# A nanobody against Bacillus Hfq

The starting design is a nanobody that lays its CDR3 loop along a β-strand of the Bacillus RNA-binding protein Hfq, while CDR1 rests against the neighboring surface.

Target sequence: MRITRQNSQDEYYEQLKQKKENVIIIFKNGFRISGQVIGIDRFTVLLMVNGKQQLIYKNAISTLTTY

Starting nanobody sequence: QVQLVESGGGLVQAGGSLRLSCAASGRTEFIFAMGWFRQAQGKEREFVATIDLTSGGTYYTNSVKGRFTISRDDATNTVYLQMNSLKPEDTAIYYCAAAHTSVSSAAQFVSQVAYWGQGTQVTVSS

This is the structural model for those sequences.
């Protein structure tokens, strides 16, 4: 059985997408954004922020928190 | 989900000072930048100043640089606009604004505004 950090991250992201969770994302440069998860693919998270979609690359994320 | 309430507006002589306050309430944990716009009668709303709540970085429109200072009180979710050396052309309704993202420029803040206050009138007489 192979379980990697990427597989665990993929599972977590899929749960966020299915529940359309509201999240705060902290980028590696310290910037923050908050919005609702509306899409996820292999490399990106699609966030709805104030009626606009924001495409965020997963590797730019330091921390993701749900509320 | 976030309410913004401005205060501190009024009538002041040219050369005088005013300090505007904007108190944020509600889901403020999702707000990462706040700032001020103004709208003079018959004109479009224009950006004045913003502060990034993550870094503390501040950005101003050119016509207010050196005269206006934006600052914050983290303990009370309040942002201030200290307005010095006021001119009649500063007369406007001043609106507080807030965004769901950190910002690194005025243009970024302008594009990301999510919430608006109701405005407070500032009138500068000669």
């Amino acid at each position: 059985m192979r379980i990697t950090r990427q597989n665990s991250q993929d599972e977590y992201y899929e749960q966020l997408k299915q529940k359309k969770e509201n999240v705060i994302i902290i980028f590696k440069n310290g910037f923050r954004i908050s919005g609702q998860v509306i899409g996820i693919d292999r490399f990106t998270v699609l966030l709805m922020v104030n009626g606009k979609q924001q495409l965020i690359y997963k590797n730019a994320i330091s921390t993701l928190t749900t509320y | 989900q976030v309410q913004l309430v401005e205060s501190g507006g009024g009538l002041v002589q040219a050369g005088g000072s005013l300090r505007l306050s904007c108190a944020a309430s509600g889901r403020t944990e999702f707000i990462f930048a706040m700032g001020w716009f103004r709208q003079a009668q018959g004109k479009e709303r224009e950006f004045v100043a913003t502060i990034d709540l993550t870094s503390g970085g501040t950005y101003y429109t050119n016509s207010v640089k050196g005269r206006f200072t934006i600052s914050r009180d983290d303990a009370t979710n309040t942002v201030y606009l200290q307005m010095n050396s006021l001119k009649p052309e500063d007369t406007a309704i001043y609106y507080c604004a807030a965004a769901h993202t950190s910002v690194s420029s005025a243009a970024q803040f302008v594009s990301q505004v999510a919430y608006w206050g109701q405005g407070t009138q500032v009138t500068v007489s000669s």

The structures and binding effects described here are plausible, but they are computed rather than measured. Numbering is sequential along each chain and follows no antibody scheme. Residues belong to the nanobody unless labeled as target or Hfq residues.

In CDR3, H100 and S102 pair their backbones with those of target S34 and R32, respectively. Between them, T101 hydrogen-bonds to the backbone of target R32 and touches target I33. S102 and S104 lie against target F31, while V113 and A114 meet target N50 in a loop. In CDR1, F30 covers target I24, S34 and Y67, and F32 covers target I24, R32, I33 and S34.

Each mutant is made from, and compared with, the parent sequence, meaning the best design so far.

## CDR1 and the two ends of CDR3

The first mutant combines F32Y, T101F and V113T, and predicted affinity falls. Tyrosine adds a hydroxyl to a ring nestled against target I24 and I33, while phenylalanine removes the hydroxyl with which T101 bonds to the Hfq backbone. V113 bonds to target N50 through its backbone, which threonine could also do. The mutant has no reliable modelled position on Hfq, so these effects are inferred from the parent's contacts.

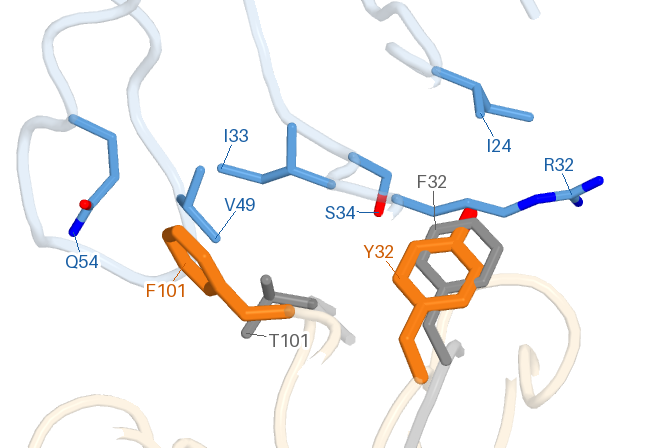
F32Y and T101F near target I24, R32, I33 and S34, with old side chains in gray, new ones in orange and target residues in blue. Throughout, dashed lines are the polar contacts of just the one model drawn; the description keeps to bonds found in a majority of the models.

E29F with T101Q is predicted to be harmful. E29 in CDR1 only grazes target I24, whereas T101 bonds directly to the target strand. The longer glutamine may give up that bond, but no dependable complex emerges, and neither substitution can be blamed individually.

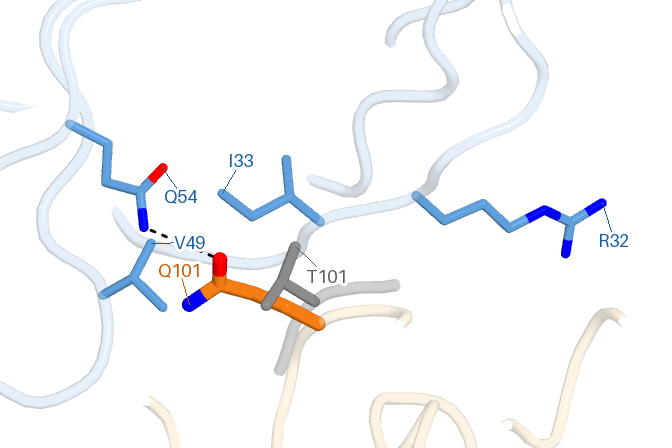
T101Q beside target R32, I33, V49 and Q54.

The combination of F30N, F32S and T54S gives a predicted loss. T54 in CDR2 scarcely reaches Hfq, but both CDR1 rings lie against target I24 and S34. Replacing them together with small polar groups probably removes too much nonpolar contact, although the mutant's own contacts are uncertain.

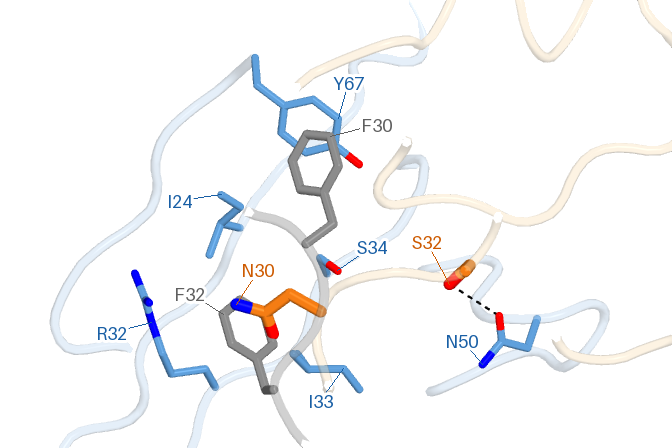
F30N and F32S near target I24, R32, I33, S34 and Y67.

With V113Y and A114L, predicted affinity decreases. The original small residues sit against target N50, one offering a backbone hydrogen bond and the other close packing. Larger side chains may crowd this loop, but the mutant cannot be placed firmly enough to tell.

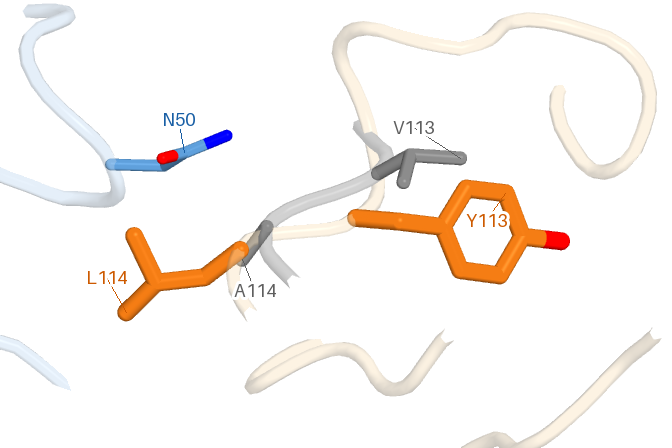
V113Y and A114L beside target N50.

Introducing F32W, T101Y and S102W is predicted to impair binding. All three enlarge side chains that already touch the stretch from target F31 to S34, and no convincing arrangement results. The added bulk plausibly holds CDR3 too far away for backbone pairing. The starting design remains the parent sequence.

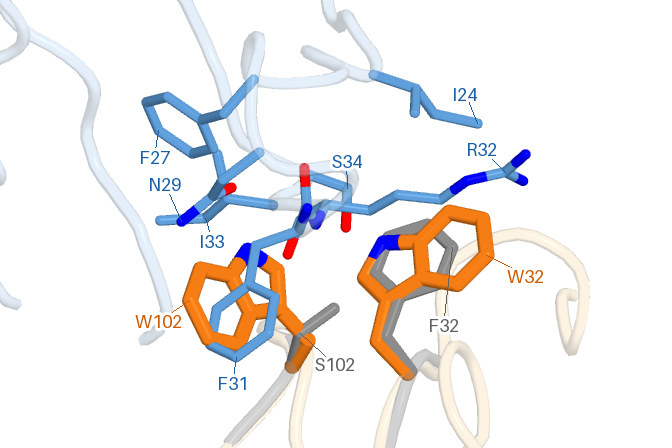
F32W and S102W laid onto the parent's pose, near target I24, F31, R32, I33 and S34.

## Around target S34 and Y67

F30T, H100R and T101Q together give a large predicted gain. R100 keeps the histidine's hydrogen bonds to target S34 and its contact with target V49, and adds bonds to the backbone of target S34 and to target Y67. Arginine's length and branched hydrogen-bond donor group appear well suited to spanning these partners. Q101 gives up the bond to target R32 but reaches target Q54 while staying against target I33.

T30 loses contact with target I24 yet still meets target S34 and Y67, and R27 in CDR1 now also rests on target Y67. The broader polar network is a likely explanation, though no single substitution is isolated. T101Q also appeared in a losing mutant, which shows why a combination's outcome cannot be assigned to each member. All three substitutions enter the parent sequence.

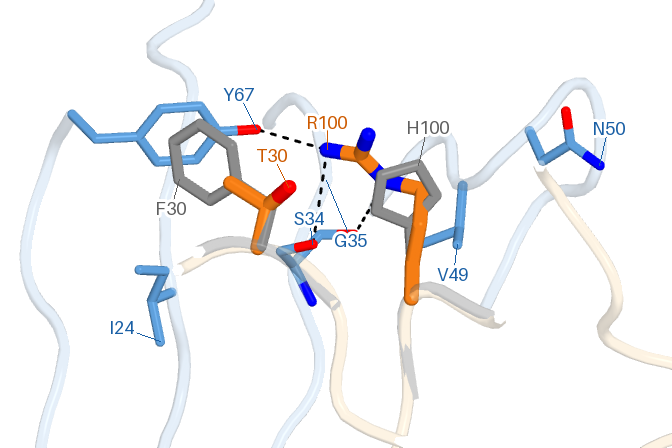
H100R and F30T among target I24, S34, V49 and Y67.

When R27S, V103G and A114W are introduced, predicted affinity falls sharply. Serine shortens the side chain resting on target Y67, glycine may loosen CDR3 near target F31, and tryptophan puts a large ring where alanine meets target N50. Any of these could contribute, since the mutant's position on Hfq is unresolved.

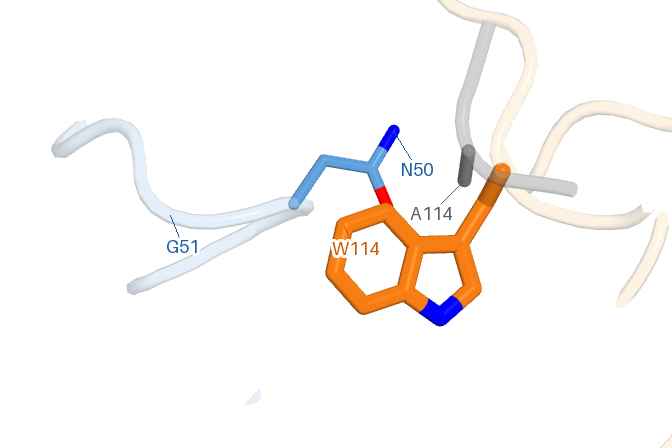
A114W beside target N50 and G51.

The mutant carrying T30R, R100K and S102R shows a large predicted loss. Lysine retains arginine's charge but lacks the flat guanidinium group that may be needed to bridge target S34 and Y67. The new arginines also replace compact residues lying close to the target strand. With no trustworthy complex, lost bonds cannot be distinguished from crowding.

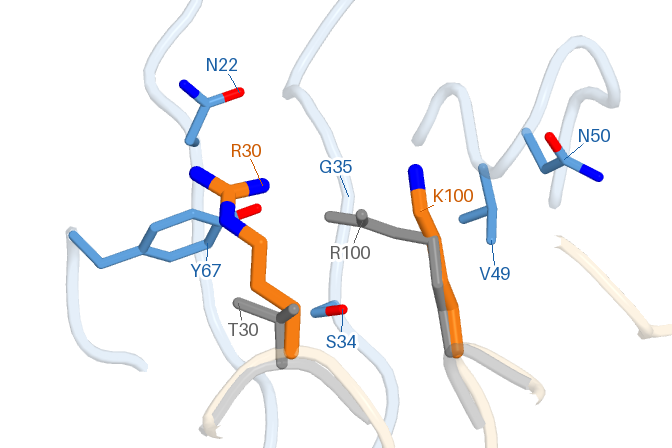
R100K and T30R laid onto the parent's pose, near target S34, V49 and Y67.

F32V, T54I and R100Y are predicted to be very harmful in combination. Valine offers target R32 and I33 less surface than phenylalanine, and a rigid tyrosine is unlikely to reproduce the hydrogen bonds of R100. Position 54 has little contact to lose. The new side chains' partners remain unknown because the nanobody finds no well-defined position.

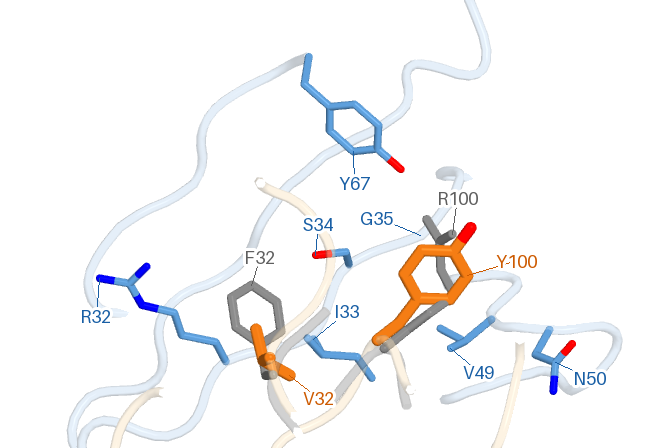
R100Y and F32V near target R32, I33, S34, V49 and Y67.

## The strand from target F31 to S34

With T30F, R100H and S104P, predicted affinity decreases greatly. Here the modelled complex allows a direct comparison. F30 regains target I24 and adds target N22, and P104 touches target F31 as serine did. H100 preserves the backbone pairing but loses arginine's additional bonds to target S34 and Y67. This suggests that wider packing at position 30 cannot replace the arginine network, even with Q101 present, although proline may impose its own cost on the loop.

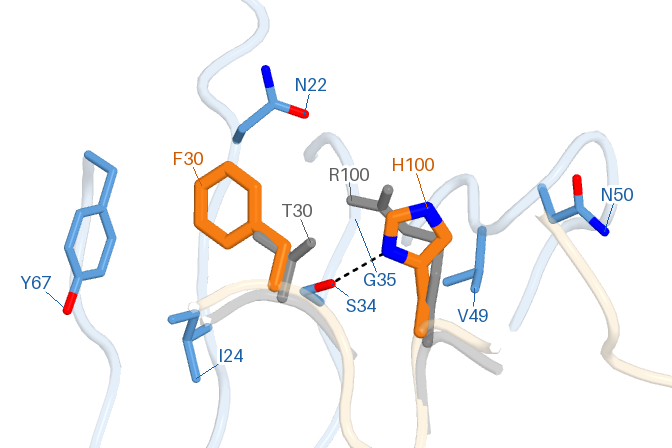
R100H and T30F among target N22, I24, S34, V49 and Y67.

Pairing R100E with S102W is predicted to impair binding severely. Glutamate reverses the charge at position 100, and its side chain cannot donate hydrogen bonds as arginine's does. Tryptophan adds bulk where serine lies close to target F31 and R32. Both could disturb the strand pairing, consistent with the absence of a reliable complex.

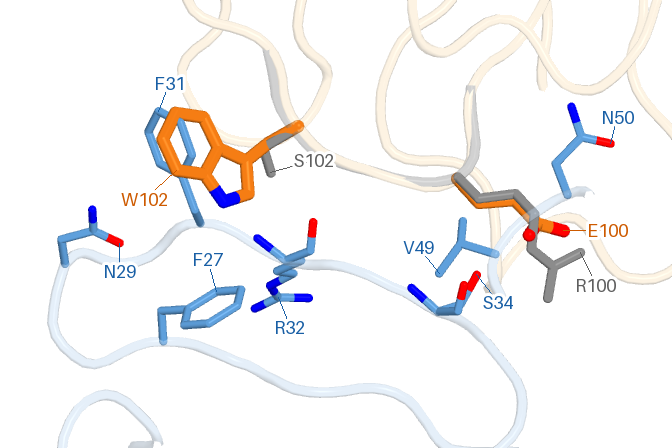
R100E and S102W laid onto the parent's pose, near target F31, R32, S34 and V49.

T30N and S102R produce a large predicted loss. Both original residues are small and bond through their backbones, to target S34 and R32 respectively. Their replacements may fit these close approaches poorly, though the new contacts cannot be assigned. Retaining R100 is evidently not enough.

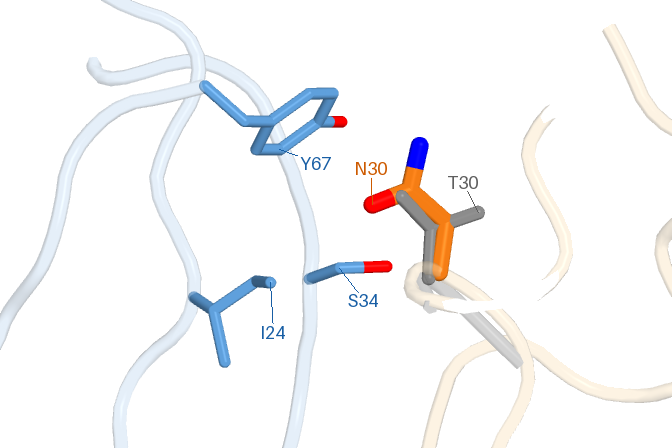
T30N laid onto the parent's pose, near target I24, S34 and Y67.

For T30F with R100E, predicted affinity falls steeply. Phenylalanine at position 30 is compatible with a defined complex when position 100 is histidine, but this mutant has none. Suspicion therefore rests mainly on glutamate, which probably cannot sustain the network around target S34 and Y67.

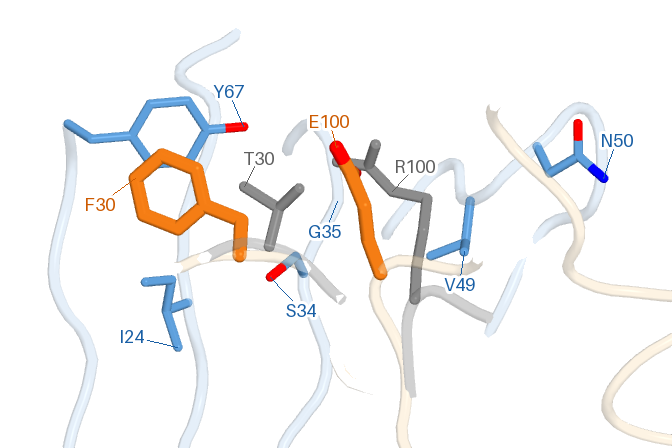
R100E and T30F near target I24, S34, V49 and Y67.

## CDR2 and its neighboring loops

The substitutions T54V, R100Q and Q101D are predicted to be strongly harmful. The nanobody adopts a different pose, in which none of the three new residues keeps a consistent contact with Hfq. Shortening both CDR3 side chains may release their hold on target S34, Y67 and Q54. The parent sequence still carries only F30T, H100R and T101Q.

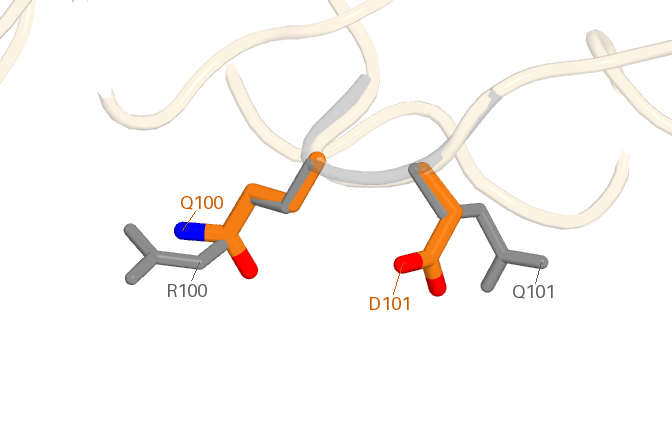
R100Q and Q101D, with the parent nanobody laid onto the new pose and no target residue close enough to draw.

With T54N and Q108M, predicted affinity rises. Where threonine only brushes target G30 and R32, N54 settles against target R32. Position 108 in CDR3 has no lasting contact before or after, so the contacts do not explain any contribution from methionine. Elsewhere, F32 regains packing against target S34 as T30 and R100 lose theirs, and S111 loses a backbone hydrogen bond to target K52. The closer CDR2 contact may help, but the changes are mixed. Both substitutions enter the parent sequence.

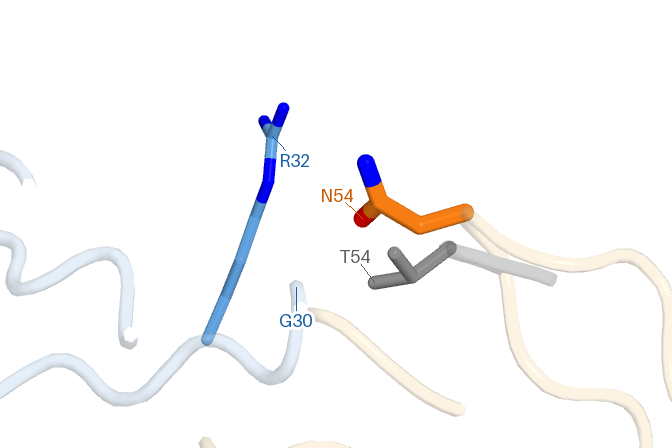
T54N beside target G30 and R32.

F32L with S111D brings a large predicted loss. Leucine is hydrophobic but lacks the flat ring that spans target I24, R32, I33 and S34. Aspartate adds a charge where serine lightly touches target N50 and K52. The broader contact makes F32L the likelier cause, though the mutant's placement is too uncertain to confirm this. Neither substitution is kept.

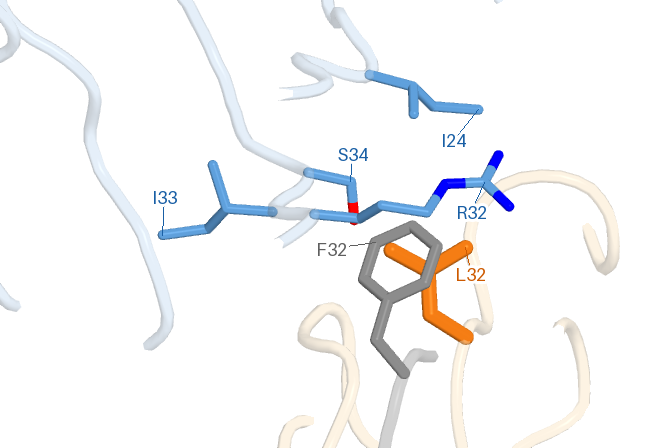
F32L near target I24, R32, I33 and S34.

Combining E29F, N54T and S102T is predicted to improve binding. F29 lies against target I24 and Y67, supplying a nonpolar surface where glutamate hardly made contact. T102 adds only a methyl group and preserves serine's packing with target F31 and hydrogen bonds to target R32. Restoring T54 gives up most of the CDR2 contact, so asparagine there is dispensable in this setting.

The new aromatic packing is a plausible source of the gain, although it is not isolated. E29F earlier belonged to a losing mutant that still had F30 and H100, so any benefit may depend on its neighbors. This mutant becomes the parent sequence.

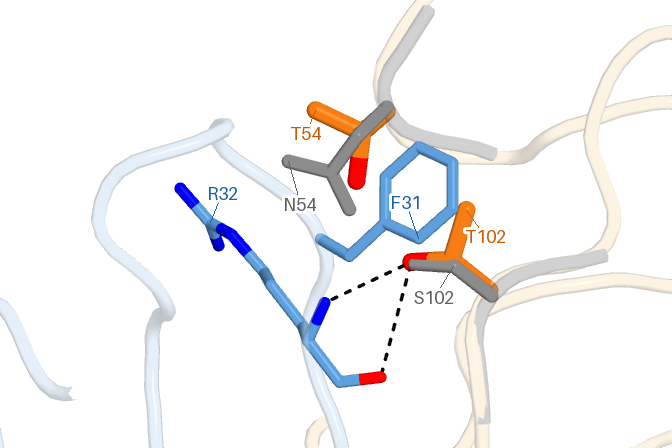
S102T and N54T beside target F31 and R32.

## The complete interface

The best design overall carries E29F, F30T, H100R, T101Q, S102T and Q108M. Its interface is modelled with confidence, and it shows a large predicted gain over the starting design.

Final nanobody sequence: QVQLVESGGGLVQAGGSLRLSCAASGRTFTIFAMGWFRQAQGKEREFVATIDLTSGGTYYTNSVKGRFTISRDDATNTVYLQMNSLKPEDTAIYYCAAARQTVSSAAMFVSQVAYWGQGTQVTVSS

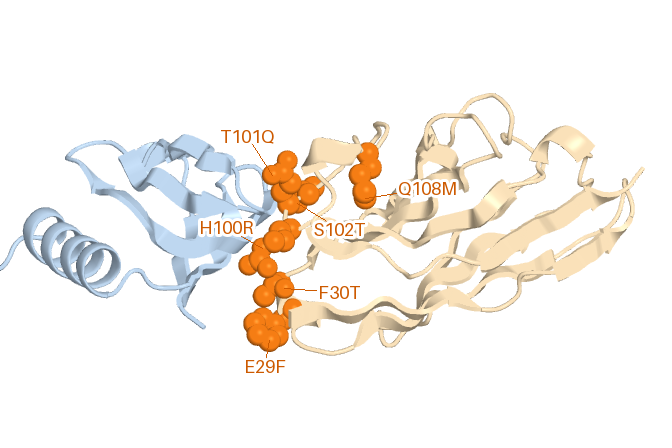
The final complex, with Hfq in pale blue, the nanobody in pale orange and side chains that differ from the start as orange spheres.

The predictions favor a binder whose CDR3 pairs its backbone with target R32 and S34 and reinforces that pairing with long polar side chains. Arginine at position 100 links target S34 and Y67, and glutamine at 101 lies across target I33 to reach target Q54. A small hydroxyl-bearing residue, serine or threonine, suits position 102 beside target F31. In CDR1, the favored arrangement is phenylalanine at 32 over the strand, a compact threonine at 30, and phenylalanine at 29 against target I24 and Y67. Position 54 accepts threonine or asparagine.

The predictions disfavor replacing R100 or F32, even with chemically similar residues. They also disfavor aromatic rings at 101, large side chains at 102, and added bulk at 113 and 114 beside target N50. Because every mutant changes several positions, these preferences are best supported as a combination.